Interviewer: The site on this bacterial DUF427 domain-containing protein mixes aromatic rings and strand backbone with charges of both signs, so a nanobody has to cover greasy surface while satisfying polar groups.

The target is: MREPGPSHPITITPHPTPVRVRLGGRIVAETRRALKLCEAGYDPVLYLPREDVAADALGPNPKRTFCPYKGEAFYFDLTAGSATREAAAWSYENPFPAVARIRGHVAFYPDRVDAIEA

The starting nanobody is: EVQLVESGGGVVQPGGSLRLSCAASGFTFSSYSMYWYRQAAGIERELIASINGGGRTYYVDSVKGRFTISRDNSENTMYLQMNSLRAEDTGLYYCAKGDDDHDDPYVVDIDNLYWGQGTLVTVSS

The predicted pose of the binder on its target:
Amino acid sequence: MREPGPSHPITITPHPTPVRVRLGGRIVAETRRALKLCEAGYDPVLYLPREDVAADALGPNPKRTFCPYKGEAFYFDLTAGSATREAAAWSYENPFPAVARIRGHVAFYPDRVDAIEA
Amino acid sequence: EVQLVESGGGVVQPGGSLRLSCAASGFTFSSYSMYWYRQAAGIERELIASINGGGRTYYVDSVKGRFTISRDNSENTMYLQMNSLRAEDTGLYYCAKGDDDHDDPYVVDIDNLYWGQGTLVTVSS
């Protein structure tokens, strides 16, 4: 486990506007409570409360990754109508303390959904 | 068929340098995060460095500042430049292909890795 700091900053702030995720002509997630995670020089990632993601759109995927700053990520397939995108979303189910706020949230790959409107 | 062929291992004195290569074939090289692992006798393989398709890198603390991972996507080859070698760097060095391309190189695939056969590095006086 590594702690964020000046050489690898991580900030988590509320995202001030509604967020919608679209796939297959459907809104698969919609929230006013997204969190914006900014990490080092990487593109920001929006984390949406899992209760604001359509439960029937998330399917389990066995993929796992590890981040020394955030912990282990669990992955989901995303399904809307006839569209299915493998490992299109992820969640840190037991995030490390420095990023504990993203617990219970789901993030999406922009290139594996039709749109993320924020 | 995915193939990964490591080369460049050998015997070197402490403080010395080596450059390892991993020639890749059988997949779109630039579309995947790639890794170097090492295995000392009697212990499990350990990740030492990662590099994503765009060239962003991550190093474990024990090698940071001494080792440099790089890739040449036009030659389908990954490299590990090892400087200031120590006896504890002795081991079998593996190239590994990830399961995805991660924009954040600190995100490391932990299953579904493809492995090369390894190249032996011996650091001894």

How are substitutions judged?

Designer: Structures and outcomes alike are computed predictions, not assay measurements. Each mutant is made from the best design so far, the reference, and compared with it. Numbering is sequential along each chain.

Interviewer: Could H102Y, in CDR3, boost binding?

Designer: Yes, the predicted gain is large. His102 only grazes the target's Lys63, Thr65, Tyr75 and Tyr109. Tyrosine hydrogen-bonds to Lys63 and rests against it and Thr65, while the binder's Val108 gains packing against target Phe66. The longer, hydroxyl-tipped side chain seems to span a gap that histidine leaves. This mutant becomes the reference.

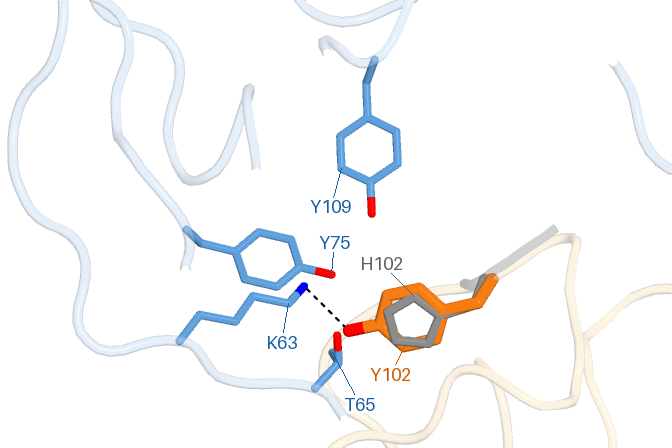
H102Y, with the old side chain gray, the new one orange, and target Lys63, Thr65, Tyr75 and Tyr109 blue. In every panel, a dashed line is a polar contact in that particular model; a bond that most other predictions lack is treated as absent in the text.

Interviewer: How does binding shift, if at all, with S33A, V107I and N112A together?

Designer: It shifts sharply downward in the prediction, and no reliable complex emerges. In the reference, Ser33 in CDR1 and Asn112 in CDR3 make no steady contact, while Val107 in CDR3 lies against target Thr65. That makes V107I a suspect, though this mutant cannot separate the three.

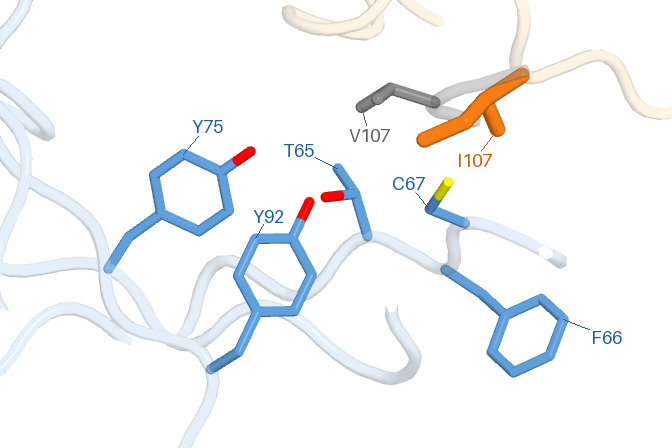
V107I beside target Thr65, Phe66 and Cys67.

Interviewer: How does the combination of G54R, D100R and V107I fare?

Designer: It is predicted to fare far worse, with no trustworthy placement. Gly54 in CDR2 has no lasting contact to lose, but D100R in CDR3 removes salt bridges to target Lys63 and Arg112, and the binder's Val107 changes again. The blame cannot be assigned.

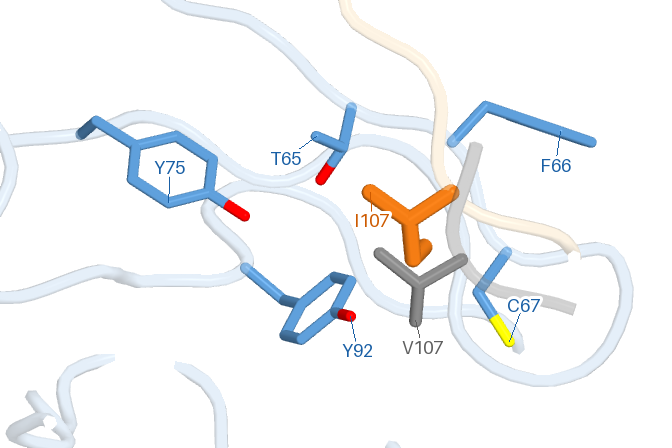
V107I overlaid on the earlier pose, near target Thr65, Phe66 and Cys67.

Interviewer: Evaluate G54R alone.

Designer: It probably matches the reference in predicted binding. Neither glycine nor arginine engages the target here, which suggests the previous loss involves the other substitutions. G54R is not kept.

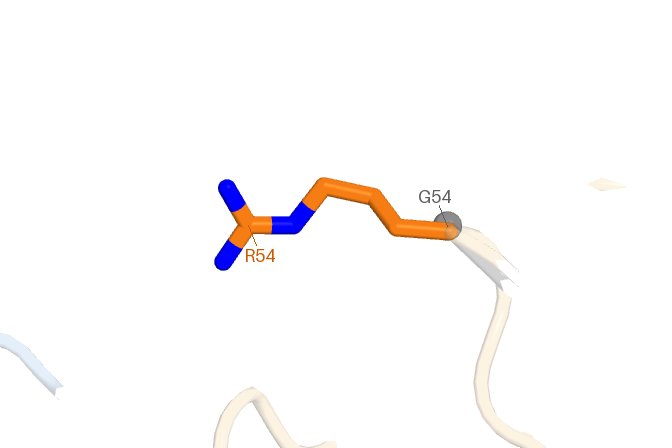
G54R, with no target residue close enough to draw.

Interviewer: Say whether F29I, in CDR1, raises binding.

Designer: It doesn't; it lowers predicted binding. Neither side chain steadily touches the target, yet the interface rearranges. The binder's Arg56, Tyr58 and Tyr106 gain polar contacts with target Asp43, Arg2 and Glu39, respectively. Meanwhile binder Tyr59 loses its backbone hydrogen bond to Arg2, and some packing against target Tyr42 and Tyr69 disappears. Phe29 may support the binder's loops, but the contacts do not settle the cause.

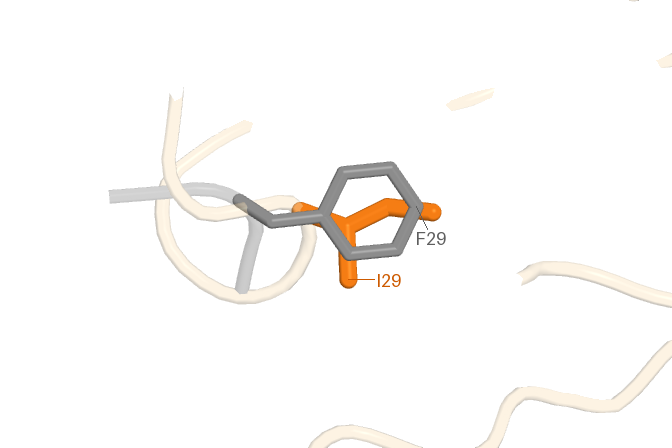
F29I, with no target residue near enough to show.

Interviewer: Does D104P weaken or strengthen the grip?

Designer: It greatly weakens the modelled grip, leaving no convincing bound arrangement. Asp104 in CDR3 sits near the like charge of target Glu39, but it leans on target Tyr42 and forms a salt bridge with target Lys70. Proline removes the charge and restricts the backbone, and either could matter.

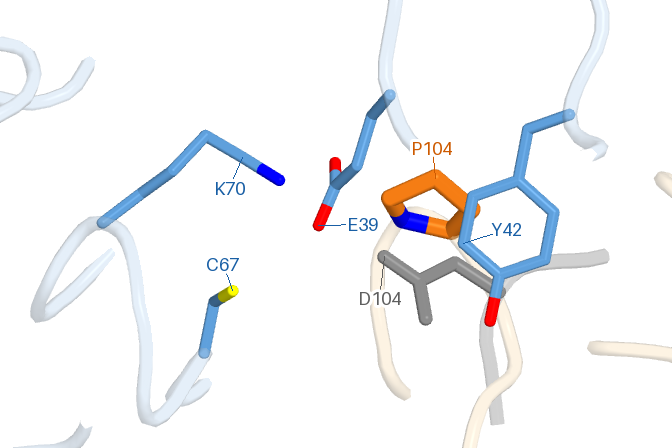
D104P among target Glu39, Tyr42, Cys67 and Lys70.

Interviewer: Could D99Q, V108Q and I110Y together boost binding?

Designer: No, they are expected to reduce it severely, and the binder's position becomes uncertain. All three alter CDR3 contacts. Asp99 pairs with target Lys63, while Val108 and Ile110 make backbone-to-backbone hydrogen bonds with target Phe66 and Arg64, respectively, and cover that strand with their side chains. Any of the three could be responsible.

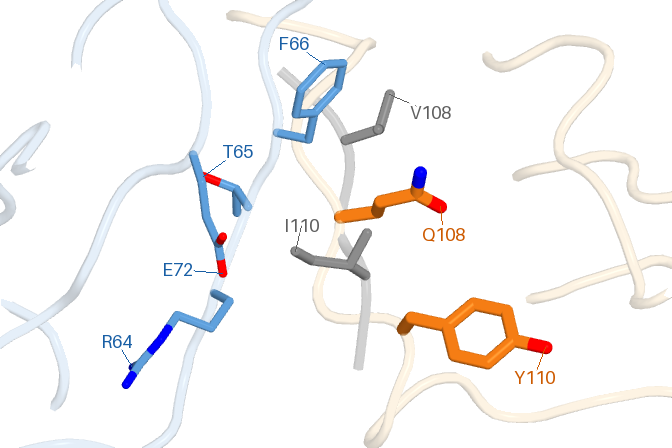
I110Y and V108Q overlaid on the earlier pose, beside target Arg64, Thr65, Phe66 and Glu72.

Interviewer: How does binding shift, if at all, with V107I alone?

Designer: Computed binding shifts downward. Isoleucine keeps valine's contact with target Thr65 and also reaches Cys67. The binder's neighbouring Tyr106 gains target Glu39 and Cys67 but leaves Tyr69. The bridge from binder Asp104 to target Lys70 is lost, as is the bond from binder Tyr59 to target Arg2. One extra carbon apparently displaces the loop, so new contacts need not mean a better fit. Valine stays.

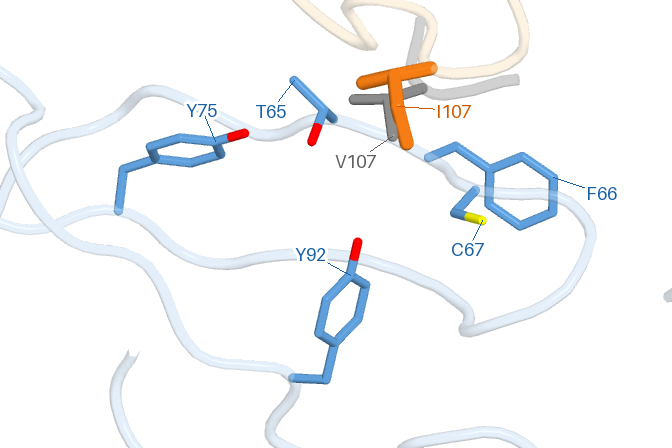
V107I with target Thr65, Phe66, Cys67, Tyr75 and Tyr92.

Interviewer: How does I110Q fare against the reference?

Designer: It fares far worse in the prediction, which finds no dependable complex. Besides its backbone bond, the binder's Ile110 nestles against target Arg64, Thr65, Phe66 and Glu72. Even charged residues offer greasy carbon stems, and a branched hydrocarbon probably covers these and the ring better than a flexible amide does.

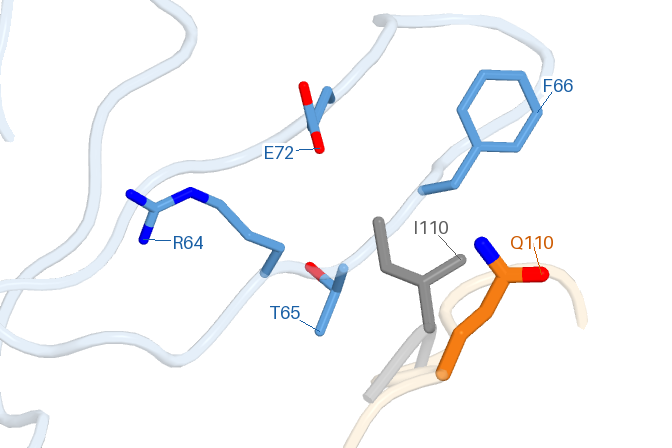
I110Q beside target Arg64, Thr65, Phe66 and Glu72.

Interviewer: Evaluate D100R, N112A and L113D together, all in CDR3.

Designer: This mutant is predicted to outperform the reference, and all three substitutions carry forward. Position 100 gives up its bridges to target Lys63 and Arg112. As arginine, it pairs with target Asp111 and lies against target Tyr109, despite the like charge of Arg112 nearby. Binder positions 112 and 113 have no steady contact before or after.

Elsewhere, binder Asp103 gains a hydrogen bond to the backbone of target Asp43, while binder Tyr102 and Val108 lose their packing against target Lys63 and Phe66. Arginine's new partners offer a plausible explanation, but no mutant isolates its contribution.

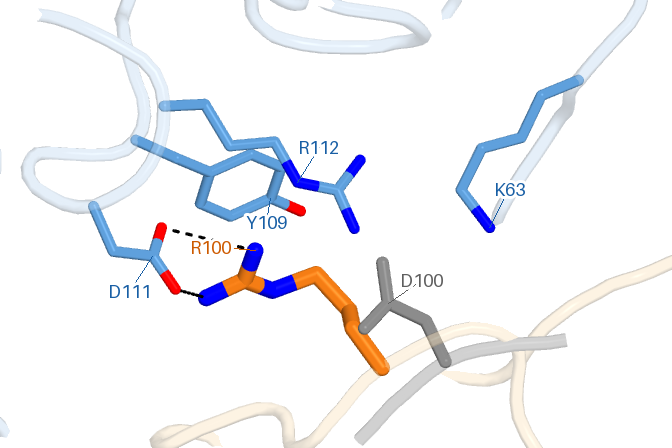
D100R among target Lys63, Tyr109, Asp111 and Arg112.

Interviewer: Say whether D104R raises binding over this new reference.

Designer: It doesn't; predicted binding falls steeply, with no credible docking. Arginine might seem suited to target Glu39, but it replaces the partner of target Lys70 with a bulky positive group. Together with the proline result, this suggests that the short acid and its salt bridge matter.

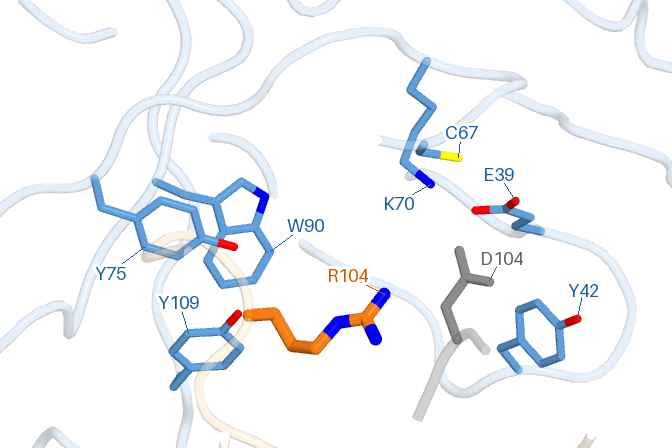
D104R overlaid on the earlier pose, near target Glu39, Tyr42 and Lys70.

Interviewer: Does Y102H weaken or strengthen the grip?

Designer: It weakens the computed grip drastically, and no reliable pose remains. The reversion removes the tyrosine that bonds to target Lys63 and covers Thr65. Tyrosine is therefore favored in both backgrounds.

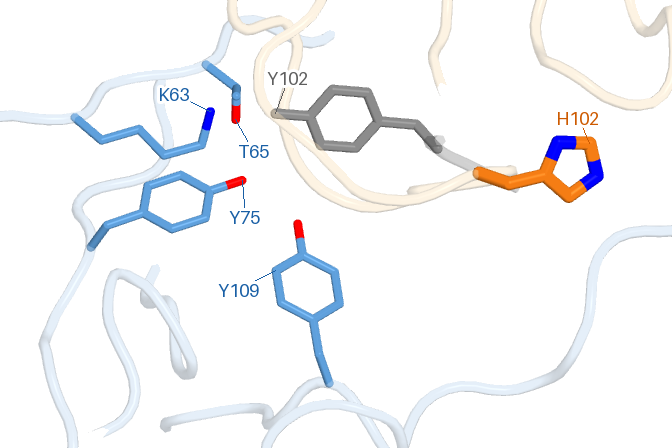
Y102H overlaid on the earlier pose, near target Lys63, Thr65, Tyr75 and Tyr109.

Interviewer: Could V108T boost binding?

Designer: No, a large reduction is predicted, with the complex unresolved. In this reference, Val108's only steady contact is its backbone bond to target Phe66, which threonine could also make, so contacts alone do not explain the loss. Perhaps a hydroxyl in place of a methyl is poorly accommodated beside that ring.

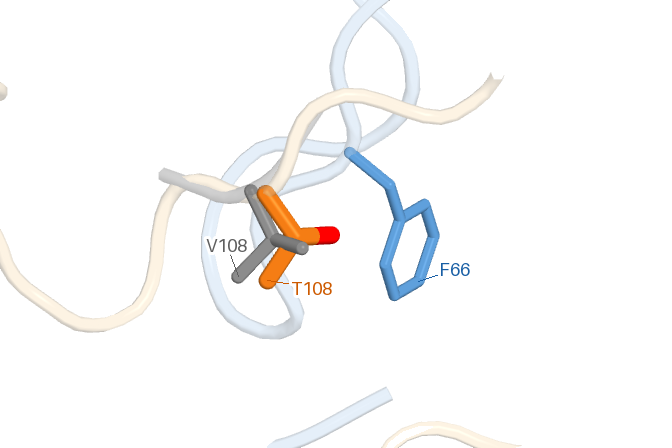
V108T beside target Phe66.

Interviewer: How does binding shift, if at all, with V108F?

Designer: It shifts far downward in the prediction, again without a dependable placement. Phenylalanine is nonpolar, but its bulk may disturb the backbone pairing with target Phe66. The position appears sensitive to both size and polarity.

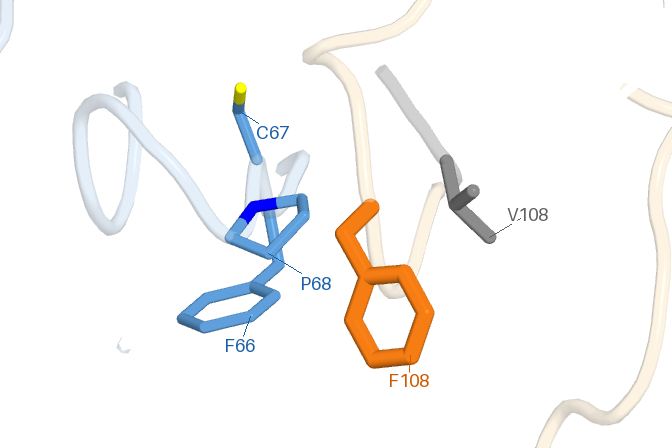
V108F overlaid on the earlier pose, near target Phe66, Cys67 and Pro68.

Interviewer: How do R100D, Y102H and I110E fare together?

Designer: They are predicted to fare far worse, yielding no convincing complex. The binder gives up the arginine paired with target Asp111 and the tyrosine bonded to target Lys63, and it puts an acid near target Glu72. Y102H is very damaging alone, so the cost of the others is unknown.

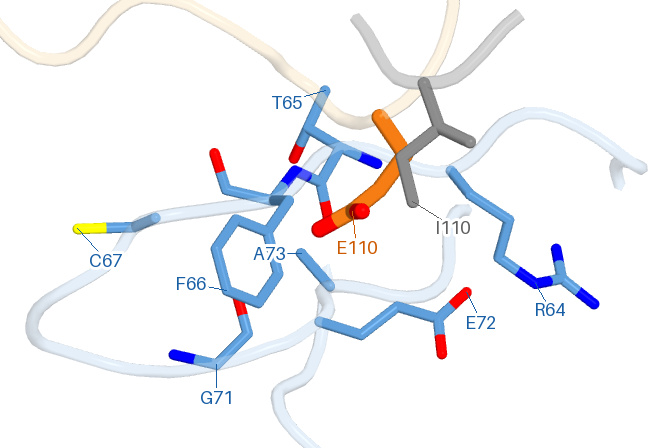
I110E overlaid on the earlier pose, near target Arg64, Thr65, Phe66 and Glu72.

Interviewer: Evaluate D103R.

Designer: It is expected to underperform the reference by a wide margin, and its bound position is uncertain. Asp103 in CDR3 rests on target Tyr42 and bonds to the backbone of target Asp43, despite their like charges. Arginine would relieve that repulsion, but probably cannot reproduce the short side chain's fit and hydrogen bond.

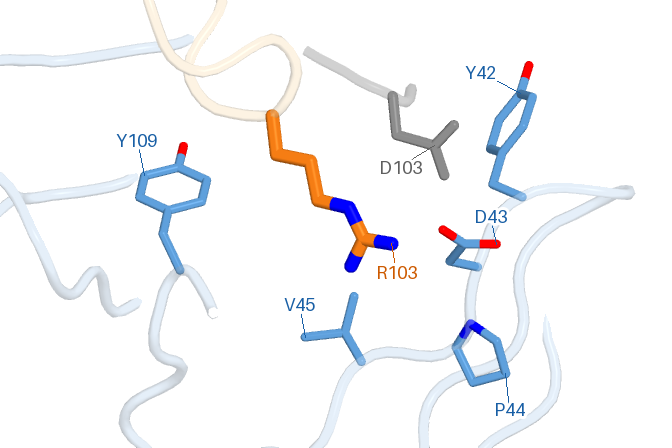
D103R overlaid on the earlier pose, near target Tyr42, Asp43 and Pro44.

Interviewer: Which design is best overall?

Designer: The one carrying D100R, H102Y, N112A and L113D. It is predicted to bind far better than the start, with a confidently modelled interface.

Its sequence is: EVQLVESGGGVVQPGGSLRLSCAASGFTFSSYSMYWYRQAAGIERELIASINGGGRTYYVDSVKGRFTISRDNSENTMYLQMNSLRAEDTGLYYCAKGDRDYDDPYVVDIDADYWGQGTLVTVSS

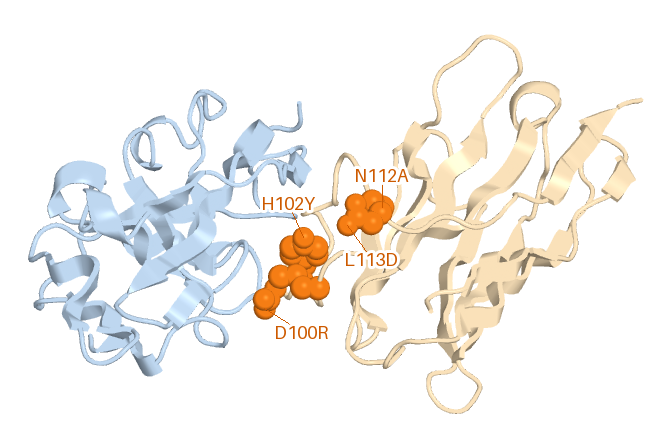
The final complex, target pale blue and binder pale orange, with side chains that differ from the start as orange spheres.

Interviewer: What does this target want from a binder?

Designer: The predictions favor a CDR3 that pairs its backbone with the target strand from Arg64 to Phe66, using closely fitted aliphatic side chains: Val107, Val108 and Ile110. They favor tyrosine at binder position 102, reaching target Lys63, and short acids at 103 and 104, meeting the target's Asp43 backbone and Lys70. Binder Arg100 appears to suit target Asp111, though it is supported only in combination.

The binder's Asp99 and Asp109 also pair with target Lys63, while its Arg56, Tyr58, Pro105 and Tyr106 cover the target's Tyr42, Pro68 and Tyr69, and its Tyr59 and Asp61 hold target Arg2. None of these is tested alone.

The predictions disfavor extra bulk at binder positions 107 and 108, polar side chains at 108 and 110, proline at 104, and isoleucine in place of Phe29. They also argue against reversing the charge at 103 or 104 merely because a target acid lies nearby.